# Designing a minibinder against a bacterial alpha/beta fold hydrolase

A surface that mixes hydrocarbon with charge poses a chemical problem. Covering nonpolar side chains releases ordered water, but covering a polar group costs energy unless the binder supplies a partner for it. The site here, on a bacterial alpha/beta fold hydrolase, was such a surface, and the binder was a 91-residue miniprotein. Every structure and binding effect described below was a computational prediction rather than a measurement.

Target sequence: MDRRSFLKLAAAGPALVGPVSAGCTVGNAEGYASGTAIGSQPSAPQTDFTFYSPLAEAWYRAGDYFEWTSTTRNNAGRRVNVFYRTFGNRSNPALVLLHGYPTSSFDFREMISFLEEDYFVAVLDFPGFGFSDKPQDGYSYMLEDDAMLVDHFVREIVGLSRFHLLTHDRGGSVGFALLGNYLAYPTVGSFSP

Starting binder: MEEKLREILGDDAIFIDLGGTVLVIAEVLVSELEDVGSNIPGLDEDLDPNEKILLLVKFSEDSDEFVVAFYSPKRGKILKKNKYKKSELNQ

Co-folded model of the target and the binder:
Amino acid sequence: MDRRSFLKLAAAGPALVGPVSAGCTVGNAEGYASGTAIGSQPSAPQTDFTFYSPLAEAWYRAGDYFEWTSTTRNNAGRRVNVFYRTFGNRSNPALVLLHGYPTSSFDFREMISFLEEDYFVAVLDFPGFGFSDKPQDGYSYMLEDDAMLVDHFVREIVGLSRFHLLTHDRGGSVGFALLGNYLAYPTVGSFSP
Amino acid sequence: MEEKLREILGDDAIFIDLGGTVLVIAEVLVSELEDVGSNIPGLDEDLDPNEKILLLVKFSEDSDEFVVAFYSPKRGKILKKNKYKKSELNQ
């Protein structure tokens, strides 16, 4: 079977699956920042969000926070509260999904519904996005700082020794999942060429 | 199964095998799905022909079935999901 025939098979015919509508896409750069002291180190996570949808509210209420202190030169000593969620059975193989700009972990909700039966899935909102703190005054949103945050998250918060890293951005290429896997944390014997 | 999907989907497909269940991720253009006469809901109304859709496949050695989904990163949504027998790959 070639690619064209496979795509025809996979895309053809009526699927008797439930409706895939009902997901609200919530812009994470908007509607979340009211009441937060911008430009200071927050002492506790924000709790006074305004939600555009019941799905976004349910996502927030099912999540949790950890405090991260950055060690990256530009951000050294800065403390941020980071929103995260986990799904599936911890005995399953681990996947870590990283959102892109300007989205958040909430945008993975339907992909996670496909994955969580077979994988343990962990997600976070990077600082500046979603339900995480949005620091200003010289806070650096650099790849190196994000990689140190992810290393801390998987190692110390979730407690993973092996995982695959998948990254998503607006241009959306799964090829960058390999680069993210290389940058964030090499897993012993798990890196695929 | 894995070898067959590598031949079908090409070198750009990502294979994740962490102990029994294999996840396959490939990119597909909206134009490719239109060219095969796809029946994916909302594809022809709201999507750019150059937009990339993720093809997600799950399978394991313990099952004669595999699951396929089409996921739009732009919309954050599963557009279609189907289950097939592995024997259907044999034509």
């Amino acid at each position: 079977m070639d690619r064209r025939s496979f795509l025809k098979l996979a895309a053809a015919g009526p699927a008797l699956v439930g409706p895939v509508s009902a997901g609200c896409t919530v812009g994470n750069a908007e509607g979340y920042a009211s009441g937060t002291a911008i430009g200071s180190q927050p002492s506790a996570p924000q709790t006074d969000f305004t939600f555009y949808s019941p799905l976004a509210e349910a996502w927030y209420r099912a999540g949790d926070y950890f405090e991260w202190t950055s060690t990256t030169r530009n951000n050294a000593g800065r403390r941020v509260n980071v929103f995260y969620r986990t799904f599936g059975n911890r005995s399953n193989p681990a996947l870590v999904l990283l959102h892109g700009y300007p989205t958040s972990s909430f945008d993975f909700r339907e992909m996670i519904s496909f994955l969580e039966e077979d994988y343990f899935v962990a997600v976070l909102d990077f600082p500046g996005f979603g339900f995480s703190d949005k620091p200003q005054d010289g806070y650096s949103y650099m790849l190196e700082d994000d990689a140190m945050l992810v290393d801390h998250f998987v190692r110390e918060i979730v407690g993973l020794s092996r995982f695959h890293l998948l990254t998503h951005d607006r241009g959306g290429s799964v090829g960058f999942a390999l680069l993210g896997n290389y940058l964030a944390y090499p897993t012993v014997g798990s890196f695929s060429p | 199964m894995e070898e067959k999907l590598r031949e079908i989907l090409g070198d750009d497909a990502i294979f994740i095998d962490l102990g029994g269940t294999v996840l396959v991720i490939a990119e597909v253009l909206v134009s490719e799905l239109e060219d095969v006469g796809s029946n994916i809901p909302g594809l022809d109304e709201d999507l750019d022909p150059n937009e990339k859709i993720l093809l997600l496949v799950k399978f394991s050695e313990d099952s004669d079935e595999f699951v396929v989904a089409f996921y739009s990163p732009k919309r954050g949504k599963i557009l279609k999901k189907n289950k097939y027998k592995k024997s259907e790959l044999n034509q």

In the starting model, the binder wrapped the target's N-terminal segment from Arg3 to Ala11. Its strands also lay against the target's helical Met111, Phe114 and Leu115, and reached the strand residues Leu95, His164 and Leu166. Each variant was made from, and compared with, the best design so far, called the parent.

## L9I/L23I

The L9I/L23I variant was predicted to bind less strongly than the parent. In the binder's first helix, Ile9 kept the leucine's contacts with target Arg3 and Phe6. In the second strand, Ile23 still touched target Leu115 and Tyr119 but lost a backbone hydrogen bond to the latter. Isoleucine branches closer to the backbone than leucine, which may have altered the fit, though neither change could be blamed individually.

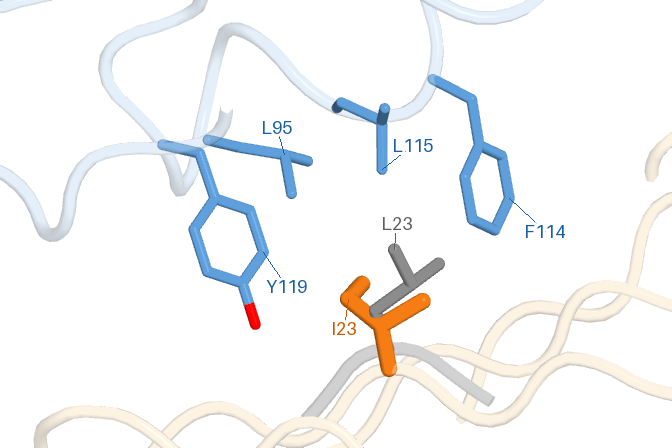
L23I near target Leu95, Phe114, Leu115 and Tyr119, with the old side chain gray, the new one orange and the target's residues blue. Here and below, any dashes link polar atoms that lie close in one sampled model; the text counts only contacts that most of the models share.

## E27L

For E27L, the predicted outcome was a loss of affinity. This second-strand position kept its backbone hydrogen bond to target Arg3, while binder Leu9 lost its own. Removing a carboxylate near an arginine may have weakened electrostatic attraction, but the contacts offered no firm explanation.

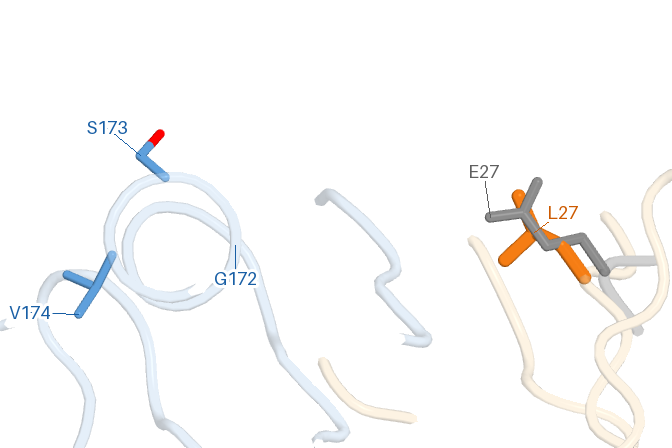
E27L shown with target Gly172, Ser173 and Val174.

## L9Q

According to the model, L9Q likely diminished binding. Binder Leu9 had rested against target Phe6 and made a backbone hydrogen bond to Arg3. Glutamine hydrogen-bonded to Arg3 but left the ring, suggesting that a polar contact was poor compensation for lost nonpolar cover.

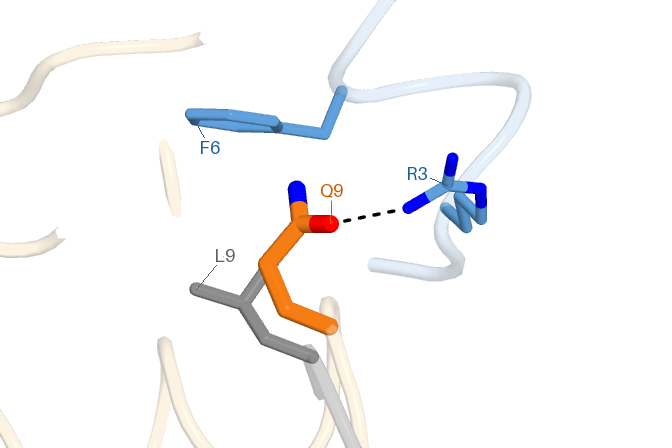
L9Q beside target Arg3 and Phe6.

## Y84W

With Y84W, interaction with the target was predicted to be essentially unaffected. Tyr84, in the binder's fifth strand, had lain against target Leu9 and Ala10 and hydrogen-bonded to the backbone of both. Tryptophan kept the Leu9 interactions and exchanged Ala10 for contact with Ala12. Either aromatic hydrogen-bond donor apparently suited the position, and the parent kept its tyrosine.

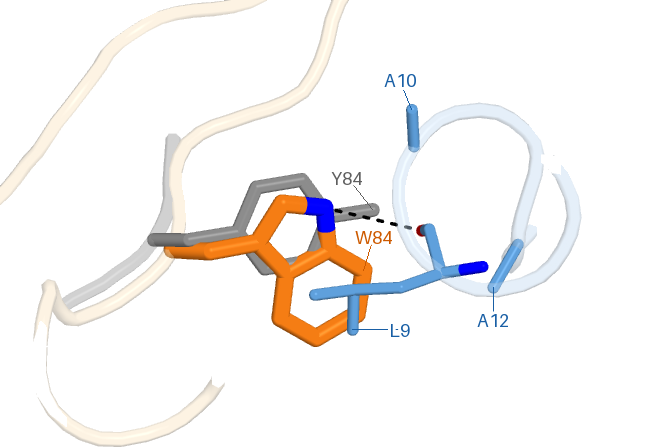
Y84W with target Leu9, Ala10 and Ala12.

## Q91L

Carrying Q91L, the binder formed a weaker modelled interaction than the parent did. Its terminal glutamine had only grazed target Met1, and leucine only grazed Phe6. Meanwhile, binder Leu89 left target Phe6 and binder Tyr84 stopped packing against target Leu9. The added hydrocarbon seemed to find little to cover while unsettling its neighbours.

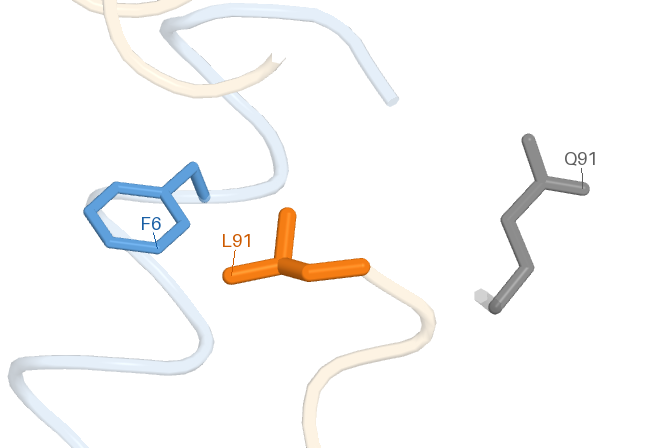
Q91L near target Phe6, with the old binder laid onto the new pose.

## F70A/I78N

The F70A/I78N variant was expected to bind less tightly. Phe70, in the binder's fourth strand, had covered target Ala10 and Ala11, whereas alanine made no lasting contact. In the fifth strand, Asn78 preserved the isoleucine's interactions with target Glu110 and added a hydrogen bond to its backbone. Loss of the ring was a plausible cause, since small target side chains leave space for a large partner, but the changes were not tested separately.

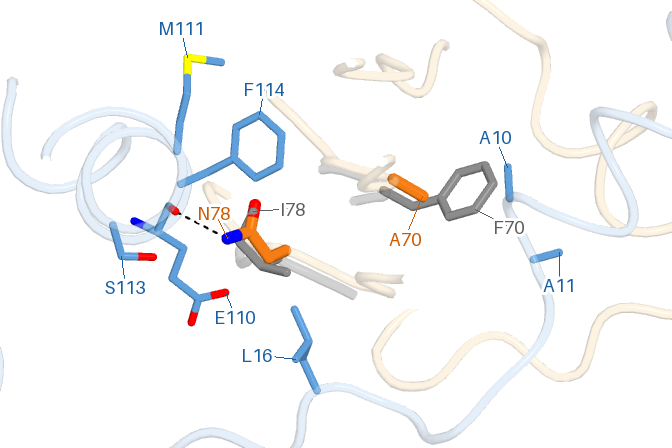
F70A/I78N with target residues including Ala10, Ala11, Glu110 and Phe114.

## A69N

For A69N, the prediction was a large loss of affinity. Ala69, in the binder's fourth strand, had sat against target Phe114. With asparagine the complex could not be modelled reliably, so its contacts were unknown. A larger, polar amide may have been hard to accommodate where a methyl group had met the ring.

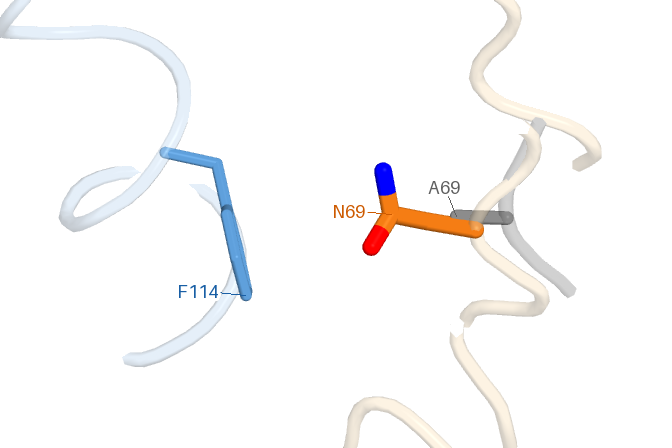
A69N beside target Phe114.

## L56F

The model indicated that L56F likely weakened binding. Leu56, in the binder's third strand, had touched target Phe114, and phenylalanine reached Met111 as well. Elsewhere, binder Thr21 lost a backbone hydrogen bond to target Tyr119. The rigid ring may have crowded the site, although the contacts did not establish this.

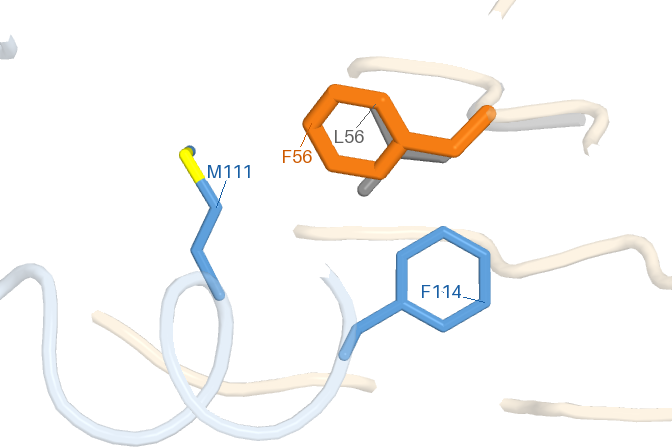
L56F with target Met111 and Phe114.

## V68T/N82Q

Under V68T/N82Q, binding was expected to remain about the same. Both positions, in the binder's fourth and fifth strands, had been marginal to the interface. Thr68 now met target Ala10, and Gln82 met Gly13. These light contacts with small residues apparently added little, and neither change was kept.

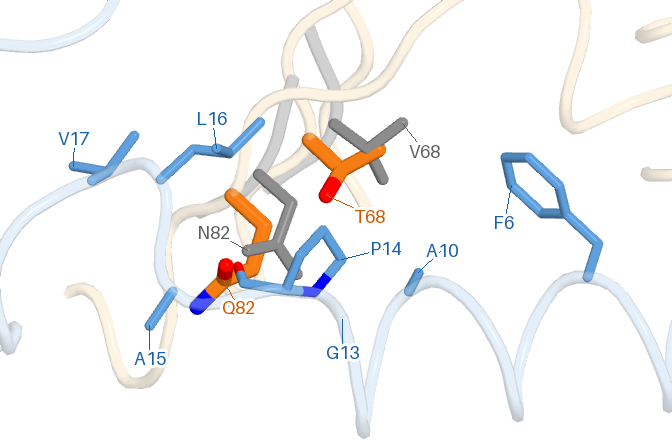
V68T/N82Q along the target's N-terminal segment, including Phe6, Ala10, Gly13 and Pro14.

## L18E

Carrying L18E, the binder formed a far stronger predicted interaction than the parent did. Leu18, in a binder loop, had lain against target Pro93 and His164. Glutamate kept the Pro93 contact, formed a salt bridge with Arg162 and hydrogen-bonded to His164.

The likely explanation was that its methylenes still supplied packing while its carboxylate satisfied polar partners that leucine could not. The gain came despite loss of the backbone bond between binder Thr21 and target Tyr119, so that loss alone was a doubtful explanation for L56F. The L18E variant became the parent.

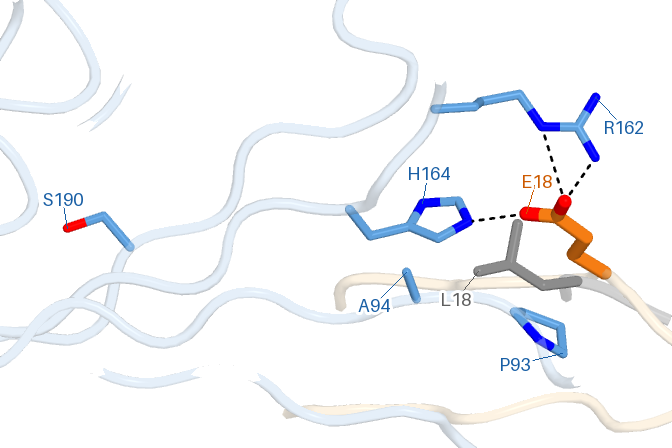
L18E among target residues including Pro93, Arg162 and His164.

## K58W/Y84V

The K58W/Y84V variant was predicted to bind far less strongly, and its position on the target was uncertain. Lys58, in the binder's third strand, had packed against target Phe114, hydrogen-bonded to its backbone and paired with Asp118. Binder Tyr84 had bonded to the backbone of target Leu9, Ala10 and Gly13. Tryptophan lacks the lysine's charge and valine the tyrosine's reach and hydroxyl, so either or both could have been responsible.

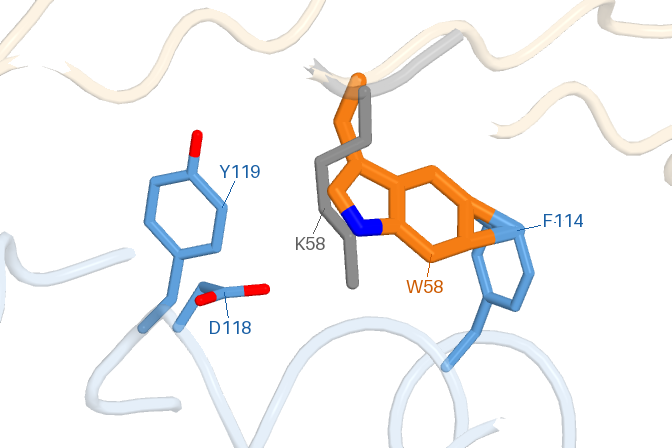
K58W with target Phe114, Asp118 and Tyr119.

## N82T

For N82T, the predicted outcome was little change in affinity. Binder Asn82 had touched target Gly13 in this parent, and threonine added packing and a hydrogen bond at Pro14. Other contacts came and went, including a lost salt bridge between binder Lys77 and target Glu110. Position 82 again seemed tolerant of polar substitutes, and asparagine stayed.

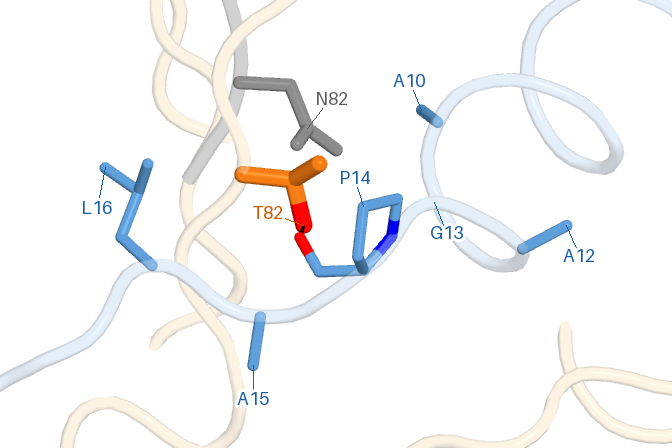
N82T near target residues including Gly13, Pro14 and Leu16.

## A69E

From the model, A69E likely diminished binding greatly. Glutamate still touched target Phe114, as alanine had, but binder Leu56 lost contact with target Met111. A carboxylate pressed against a ring, with no positive partner, would be costly to strip of water. Together with A69N, this suggested a need for a small nonpolar residue, although the effects of size and polarity could not be separated.

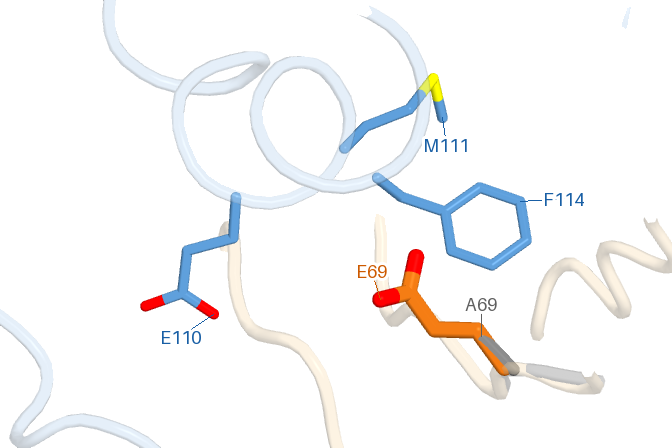
A69E with target Glu110, Met111 and Phe114.

## K58I

With K58I, interaction with the target was predicted to be disfavoured. Isoleucine spread its contacts over target Phe114, Leu115, Asp118 and Tyr119, but gave up the lysine's salt bridge to Asp118 and hydrogen bond to the Phe114 backbone. Broader packing apparently could not replace the amino group, which K58W/Y84V had also removed.

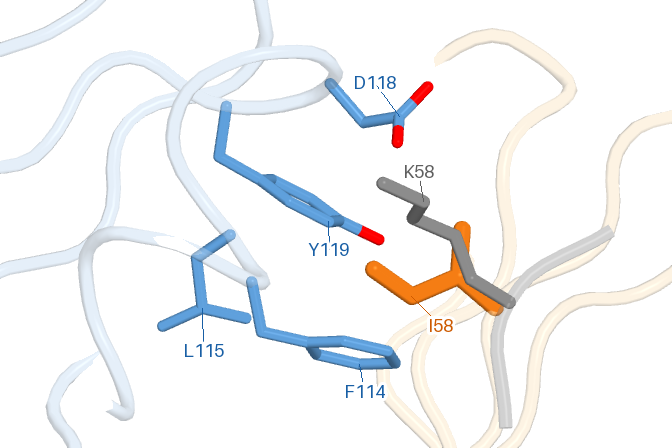
K58I with target Phe114, Leu115, Asp118 and Tyr119.

## L9F

Carrying L9F, the binder formed a computed interaction that roughly matched the parent's. Phenylalanine preserved the leucine's contact with target Phe6 and also leaned on Arg3. Set beside L9Q, this suggested that nonpolar cover mattered here and that a ring offered no advantage. Leucine was retained.

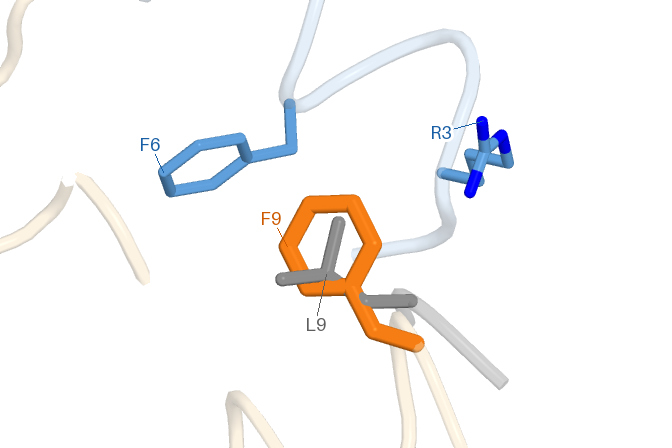
L9F beside target Arg3 and Phe6.

## L5Y

The L5Y variant was predicted to bind about as strongly as the parent, which remained in place. Leu5, in the binder's first helix, had touched target Phe6, while tyrosine found no steady partner. Nearby, binder Ile8 gained contact with target Asp2 and a backbone hydrogen bond to Arg3, which may have compensated.

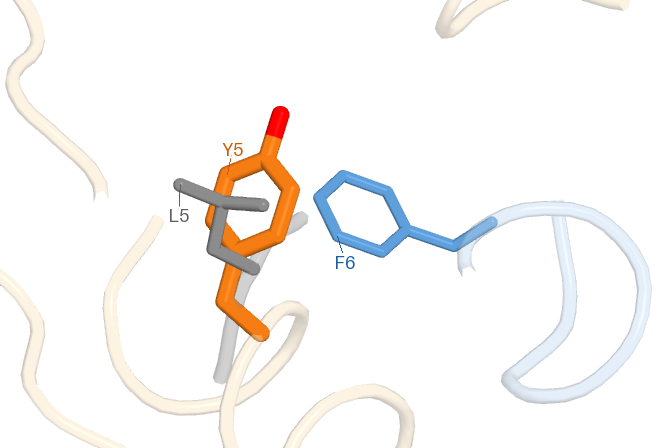
L5Y near target Phe6.

## E88V

For E88V, the prediction was essentially unchanged affinity. Both glutamate and valine, in the binder's third helix, rested against target Leu9, while binder Tyr84 lost its packing on target Ala10. The glutamate's hydrocarbon portion may already have served this contact adequately, and the change was not kept.

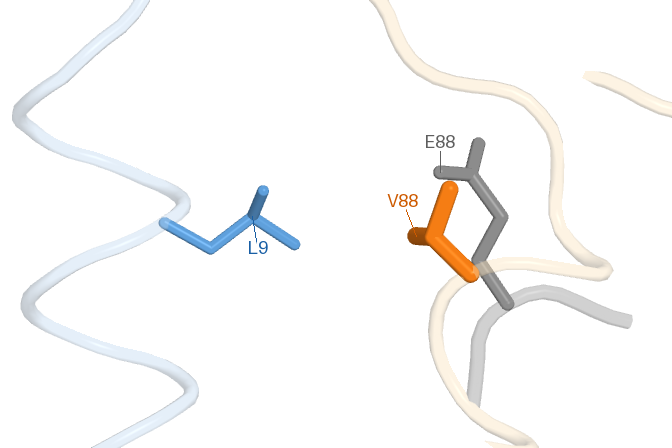
E88V beside target Leu9.

## L23V/K77E

According to the model, L23V/K77E likely enhanced binding. Binder Val23 kept the leucine's contacts with target Leu115 and Tyr119. In the fifth strand, Glu77 still touched target Glu110 but lost the lysine's salt bridge. The binder's first strand also gained contacts, with Ile14 reaching target Ser190, and Ile16 meeting Leu95 and forming a backbone hydrogen bond to Tyr119.

A smaller residue at position 23 may have let that strand settle closer, which the bulkier isoleucine tried earlier might not have allowed. Pairing like charges offered no obvious benefit, but neither change was isolated, so the credit could not be assigned. Both were carried forward.

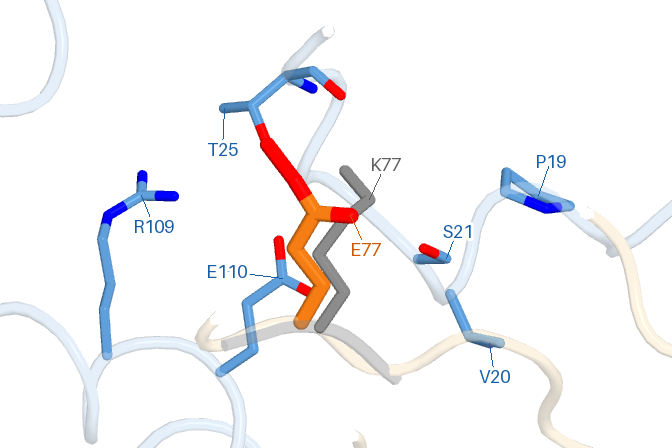
K77E near target residues including Ser21, Thr25, Arg109 and Glu110.

## The resulting design

The best design was L18E/L23V/K77E. It was predicted to bind far more strongly than the starting binder, and its interface was modelled with confidence.

Final binder: MEEKLREILGDDAIFIDEGGTVVVIAEVLVSELEDVGSNIPGLDEDLDPNEKILLLVKFSEDSDEFVVAFYSPKRGEILKKNKYKKSELNQ

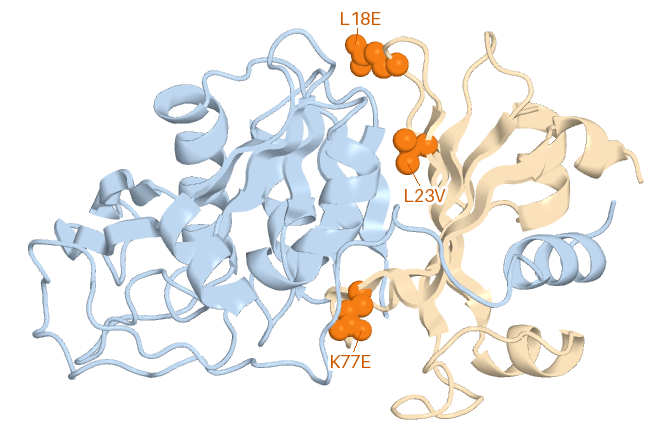
The whole final complex, with the target pale blue, the binder pale orange and the side chains that differ from the start as orange spheres.

## What this target wanted from a binder

The predictions favoured charged side chains where they met specific partners. The clearest gain came from binder Glu18 facing target Arg162 and His164, and binder Lys58 was preferred beside target Asp118 and the Phe114 backbone. Not every ion pair was essential, since the best design lacked the one between binder position 77 and target Glu110.

Around target Phe114, the models favoured compact nonpolar packing, with alanine at binder position 69 and leucine at 56. Target Phe6 was best served by leucine or phenylalanine at binder position 9. Along target Leu9 to Ala11, the predictions supported tyrosine or tryptophan at binder position 84 and, less certainly, phenylalanine at 70. Valine at 23 suited target Leu115 and Tyr119, at least in combination with Glu77.

The changes to avoid, on these predictions, were larger polar residues at binder position 69, a ring at 56, glutamine at 9, loss of the positive charge at 58, and leucine at 27 or 91. Additional contacts alone did not reliably improve predicted affinity, and the models mostly favoured side chains whose size and polarity matched the surface they faced.